Side-chain choices for a minibinder against a Roadblock/LC7 domain

The target is a Roadblock/LC7 domain protein from Thalassobacter.

Target sequence: MDVAKRMQSLRDQFPECTLMAFADLEAGMVLSVSADTSRMQEEISSLCSTAKAVLDHQANGPMEALISNGSDAGVFEAVLIEPEEVGVFLRSTIKQSDAFCCVCTSRISLQRFLPAVRAALDALEMPK

Starting binder: SNSLLLTILAVYKGKQAKKTLKELEKFMEKNKDTLEMKVTMEPVKGDKEKDEDKRKVFLPIEIFTPISDEQLDELLKILEKYL

Here is the predicted structure of the unmutated complex.
């Protein structure tokens, strides 16, 4: 199942998720988008920039010089809570440059949504 | 080593952030034996509001241990109270 179909399936299950993007955080590029209505490219790019800022901001630590395997030991899940909307950002554990970036209404159930998005991202990136 | 497992950022006005932080500190003390977390308060850059009680503030919440469904539910209720 390709990424566009996986994102649409998630938004069908969770209609509170009004916008979902699959992005390469290192390149700063949005690779695929699923949304309830058309979005301006600036909004999509801003979502990707926000995801990178939130996920990388929490990766800063004193252990950077000691990480020998070269992997970014960054944050893999982050939630941005605002009064009217909730941003949800998951970094792939398999290919760390890849992420799902979501905008949801405040009615979203994070307890149900976070595991569902993680499962979809893992399934998308699992080797065959 | 202890890895950061989950980050939650909540955005408030400064007065509401202070109220929320007080409740978070009680939550952290209640759960100190099972939950390692860090809460800080950071101003939102680019906000032109001069009144510190109305100025936008981030509350970054960093969670370094598994969090139970009950603990997460309580945490989310605290965060929602003053949004």
């Amino acid at each position: 199942m390709d990424v566009a179909k996986r994102m649409q399936s998630l938004r069908d299950q969770f209609p509170e998720c009004t916008l979902m993007a699959f992005a390469d955080l290192e390149a700063g590029m949005v690779l695929s988008v699923s949304a309830d209505t058309s979005r301006m490219q600036e909004e999509i790019s801003s979502l990707c920039s926000t995801a990178k800022a939130v996920l990388d901001h929490q990766a800063n630590g004193p252990m950077e010089a000691l990480i020998s395997n070269g992997s970014d030991a960054g944050v893999f899940e982050a939630v941005l809570i605002e009064p009217e909307e909730v941003g949800v950002f998951l970094r792939s554990t398999i290919k760390q440059s890849d992420a799902f970036c979501c905008v949801c209404t405040s009615r979203i159930s994070l307890q149900r949504f976070l595991p569902a998005v993680r499962a979809a991202l893992d399934a998308l990136e699992m080797p065959k | 080593s202890n890895s950061l497992l989950l980050t939650i950022l909540a955005v408030y006005k400064g007065k509401q952030a202070k109220k929320t932080l007080k409740e978070l500190e009680k939550f952290m003390e209640k759960n100190k034996d099972t939950l390692e977390m860090k809460v800080t308060m950071e101003p939102v850059k680019g906000d032109k509001e001069k009144d510190e009680d109305k100025r936008k503030v981030f509350l970054p919440i960093e969670i370094f241990t598994p969090i139970s469904d009950e603990q997460l539910d309580e945490l989310l209720k605290i965060l929602e109270k003053y949004l």

None of these binders has been made or assayed, so every structure and outcome is a computed prediction.

1. What does D69R+D73W, in the binder's second helix, do to the starting design? Prediction: The variant ranks worse. Originally, the backbone of Asp69 hydrogen-bonds to target Gln111, which Asp73 only grazes. With two larger side chains replacing these acids, the binder cannot be placed reliably, and neither mutation can be blamed alone.

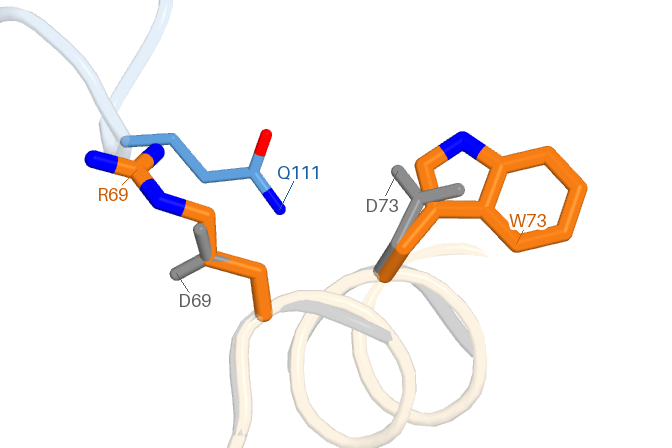
D69R+D73W overlaid on the earlier pose near target Gln111, with old side chains gray, new ones orange and target residues blue. Throughout, dashed lines are the polar contacts of just the one model drawn; the text counts only contacts that most of the models share.

2. Does L83I, at the binder's C-terminus, matter? Prediction: The ranking is about the same, and the start remains the incumbent. Leucine rests against target Ile81 and Pro83. Isoleucine, equal in size and also nonpolar, keeps both contacts and adds target Glu82 without evident benefit.

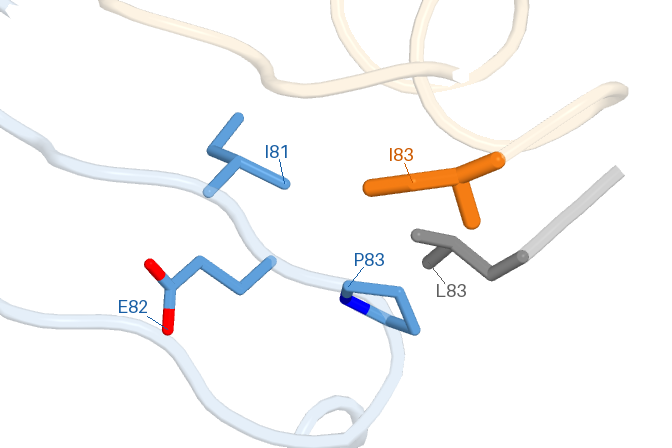
L83I beside target Ile81, Glu82 and Pro83.

3. What comes of lengthening an acid in the second helix with D73E? Prediction: Little changes, so Asp73 stays. Either side chain only brushes target Gln111, and the extra methylene finds no new partner.

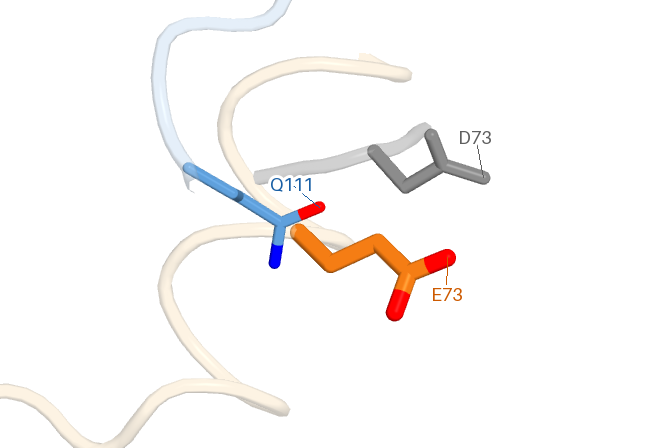
D73E near target Gln111.

4. How does the charge reversal D69K fare? Prediction: It underperforms in silico. Where Asp69 offers a backbone hydrogen bond to target Gln111, the lysine variant has no dependable pose to inspect. Together with the arginine variant, this suggests that a long, positive side chain is unwelcome here.

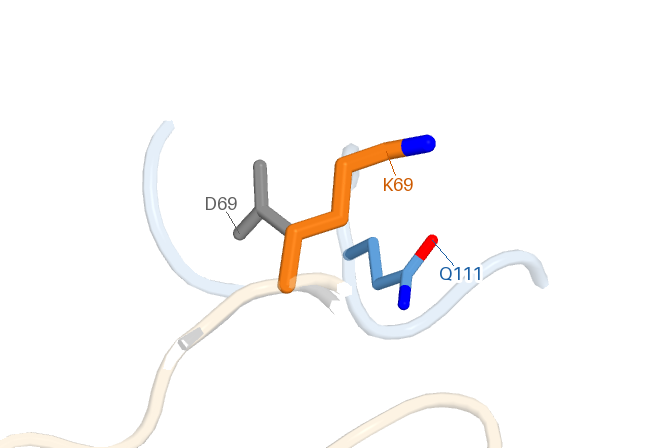
D69K superimposed on the earlier pose, with target Gln111.

5. What happens when L4E puts a charge in the binder's N-terminal loop? Prediction: The variant ranks about level and is not kept. Leu4 touches target Val75, whereas glutamate has no lasting partner. The binder shifts and its Leu79 meets target Ile81, which may offset the loss.

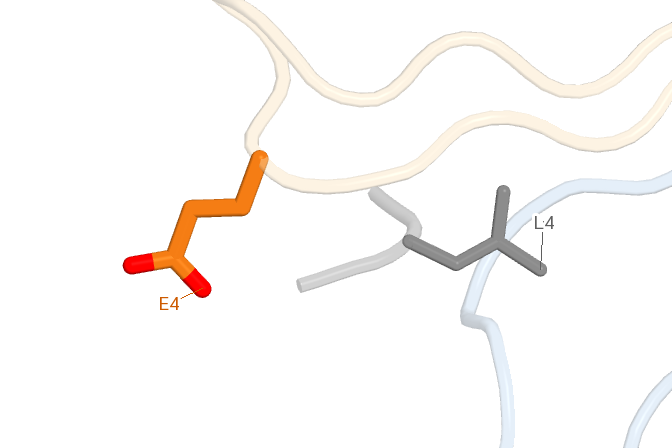
L4E with the old binder overlaid on the new pose and no target residue near enough to draw.

6. What is the effect of T7V in the binder's first strand? Prediction: The modelled interface improves greatly, making this variant the incumbent. Both residues form backbone hydrogen bonds with target Glu77 and Val79, pairing strand with strand. Valine swaps threonine's hydroxyl for a methyl and, in a shifted pose, nestles against target His57 and Val75. That patch probably prefers a nonpolar group, which costs less to remove from water.

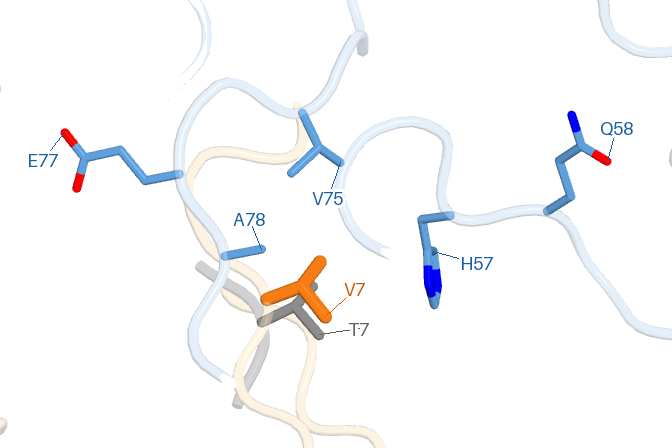
T7V among target His57, Gln58, Val75, Glu77 and Ala78.

7. Farther along that strand, what does L9R do? Prediction: It is predicted to impair binding. The backbone bonds to target Val79 and Ile81 survive, but leucine's contacts with target Val54 and Leu80 give way to a hydrogen bond with His57. That bond apparently cannot repay the lost hydrophobic packing.

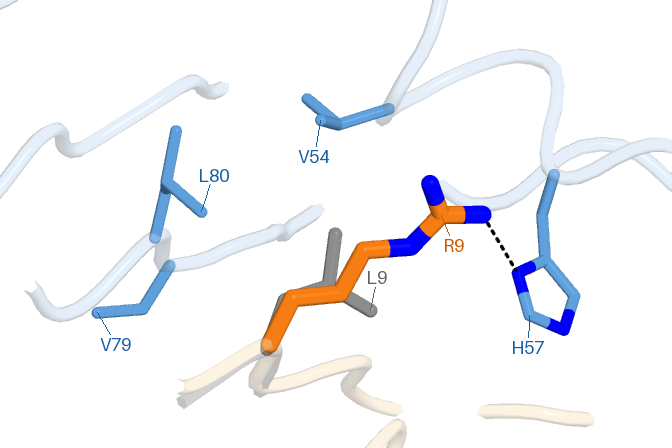
L9R with target Val54, His57, Val79 and Leu80.

8. How does L9Y+E80K compare with the incumbent? Prediction: It ranks better, and both mutations carry forward. Tyr9 preserves the strand pairing and leucine's contacts with target Val54 and Leu80, while also touching and hydrogen-bonding to target His57. In the second helix, Lys80 bonds to the backbone of target Ser106, where Glu80 had no stable partner. Binder Leu79 also reaches target Ile81. Either mutation, or both, could supply the gain.

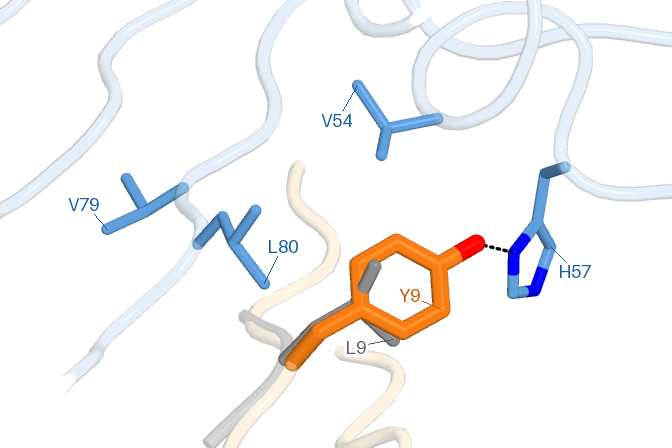
L9Y with target Val54, His57, Val79 and Leu80.

9. What follows from enlarging two binder residues with L4Y+V7I? Prediction: The modelled interface deteriorates. Tyr4 gives up leucine's hold on target His57 and Val75. Ile7 retains valine's contacts and adds target Met63, while the pose moves and binder Leu5 meets target Val75. The loss at position 4 is a plausible cause, though isoleucine may contribute.

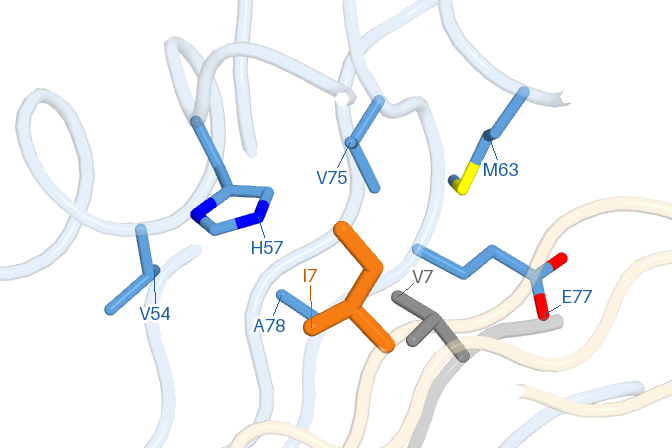
V7I amid target Val54, His57, Met63, Val75, Glu77 and Ala78.

10. Does E62L, in the binder's third strand, alter the ranking? Prediction: Hardly at all, so Glu62 stays. Glutamate touches and hydrogen-bonds to target His57, whereas leucine lies against target Met63. As the pose shifts, binder Val7 and Tyr9 also reach Met63, Val7 leaves His57, and Leu4 trades target His57 and Val75 for Ile67. Gains and losses seem to cancel.

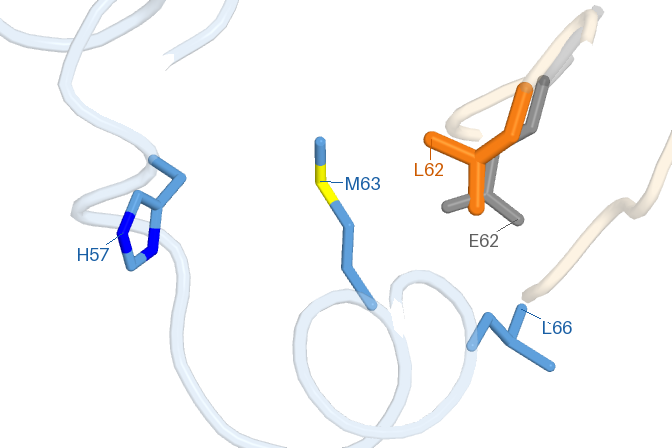
E62L near target His57, Met63 and Leu66.

11. Where does V11Y+D69T stand? Prediction: It is roughly even with the incumbent, which stays. In the first strand, Val11 only skims target Ile81, while Tyr11 makes a backbone hydrogen bond to it and touches target Glu82. Thr69 contacts target Gln111 just as aspartate does. Both mutations look tolerated, unless opposing effects mask each other.

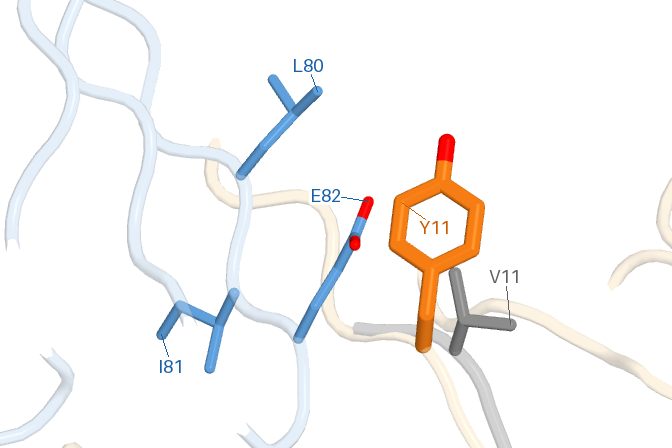
V11Y alongside target Leu80, Ile81 and Glu82.

12. What does a large aromatic at the C-terminus, L83W, bring? Prediction: The variant ranks worse. Tryptophan meets target Ile81, Glu82 and Pro83, as the incumbent's leucine does. Binder Val11 picks up target Glu82, but binder Leu79 loses Ile81, hinting that the bulky ring disturbs neighboring packing.

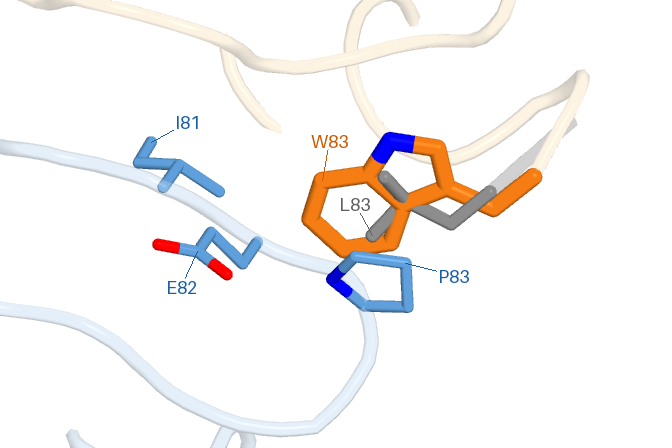
L83W against target Ile81, Glu82 and Pro83.

13. How does the interface respond to V7K+E42L? Prediction: The pair is predicted to impair binding. Lys7 keeps valine's contacts and hydrogen-bonds to target His57, but binder Leu4 and Tyr9 both lose that histidine. Binder loop position 42 has no persistent contact before or after. Lysine may be displacing other partners of His57, although its effect is not isolated.

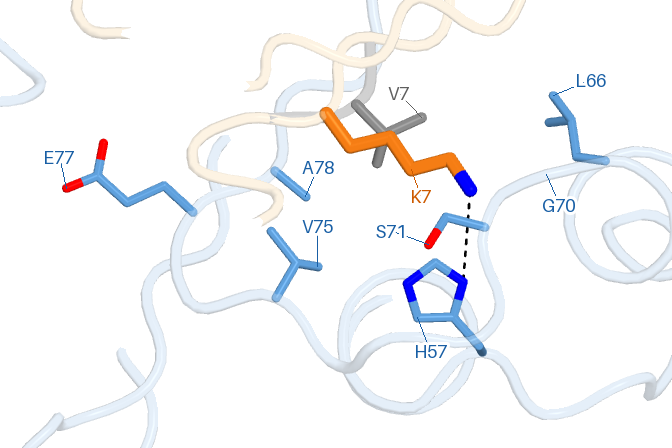
V7K with nearby target residues, including His57, Val75, Glu77 and Ala78.

14. What about a small polar residue in the N-terminal loop, L4T? Prediction: It underperforms the incumbent in silico. Threonine touches target Glu77 in place of His57 and Val75, while binder Asp69 gains a backbone bond to target Gln111. Since L4E was neutral earlier, leucine may matter more once it also reaches His57.

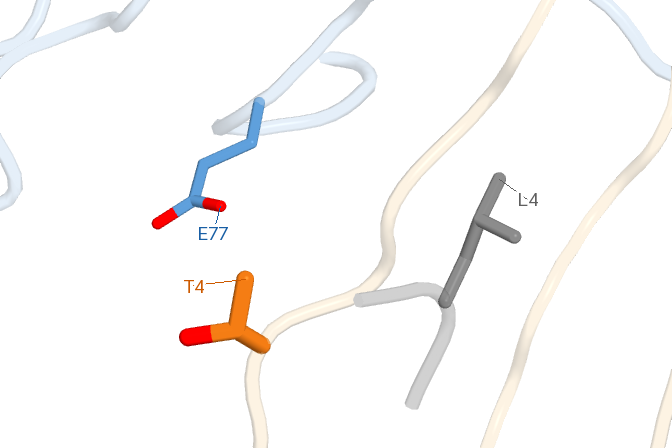
L4T and target Glu77, with the old binder superimposed on the new pose.

15. What results when L76D places an acid in the second helix? Prediction: The variant ranks far better and becomes the incumbent. Leu76 simply leans on target Leu110; aspartate keeps that contact and hydrogen-bonds to the same residue's backbone. Binder Leu72 now also meets Leu110, Asp69 bonds to target Gln111, and Val11 touches target Glu82. The carboxylate plausibly satisfies a free backbone NH at the start of a target helix, which leucine's side chain cannot do.

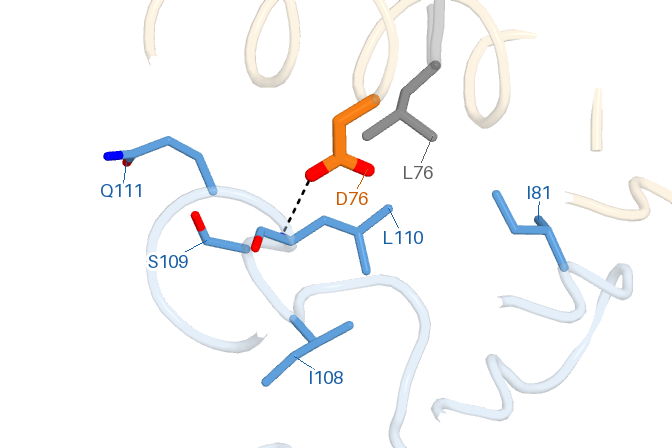
L76D with target Ile81, Ile108, Ser109, Leu110 and Gln111.

16. How does L6H+E62L perform? Prediction: The modelled interface deteriorates, and the incumbent stands. In the first strand, His6 keeps leucine's contact with target Glu77 and adds a hydrogen bond. Leu62 leaves target His57 for Met63, Leu66 and Ile67. Binder Leu4 and Thr40 gain contacts in that region, while Lys80 stops packing against target Ser106. E62L alone was neutral, which casts suspicion on His6, but that was in an earlier design, and the contacts offer no clear explanation.

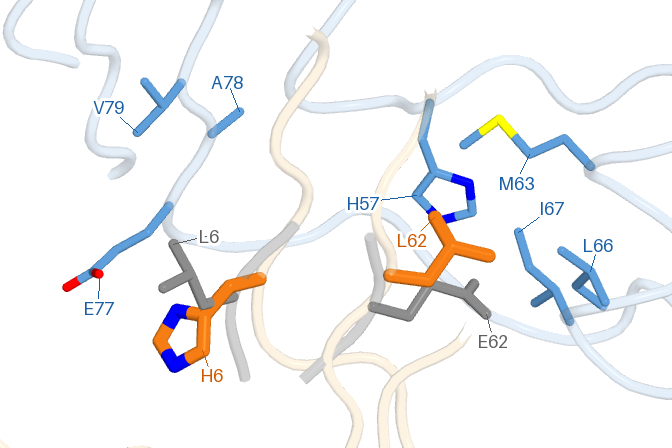
L6H+E62L with target His57, Met63, Leu66, Ile67, Glu77, Ala78 and Val79.

The best design overall carries T7V+L9Y+L76D+E80K, ranks far better than the start and has a confidently predicted interface.

Final binder: SNSLLLVIYAVYKGKQAKKTLKELEKFMEKNKDTLEMKVTMEPVKGDKEKDEDKRKVFLPIEIFTPISDEQLDELDKILKKYL

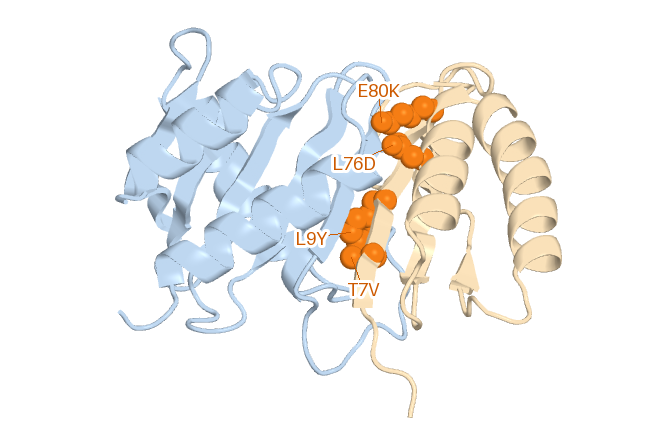
The final complex, with the target pale blue, the binder pale orange and side chains that differ from the start as orange spheres.

The predictions favor a binder whose first strand pairs, through the backbone at positions 7, 9 and 11, with target Glu77, Val79 and Ile81. Position 7 does best with compact, nonpolar valine. Position 9 suits a side chain that covers target Val54, with tyrosine also bonding to His57. Leucine at 4 and a medium aliphatic residue at 83 supply further packing. From the second helix, the models favor polar groups that reach the target's backbone: aspartate at 76 for Leu110 and, less certainly, lysine at 80 for Ser106 and Ile108.

They disfavor arginine at binder position 9, threonine at 4, tryptophan at 83, long positive side chains at 69 and probably lysine at 7. An added hydrogen bond appears most useful when the existing packing survives around it.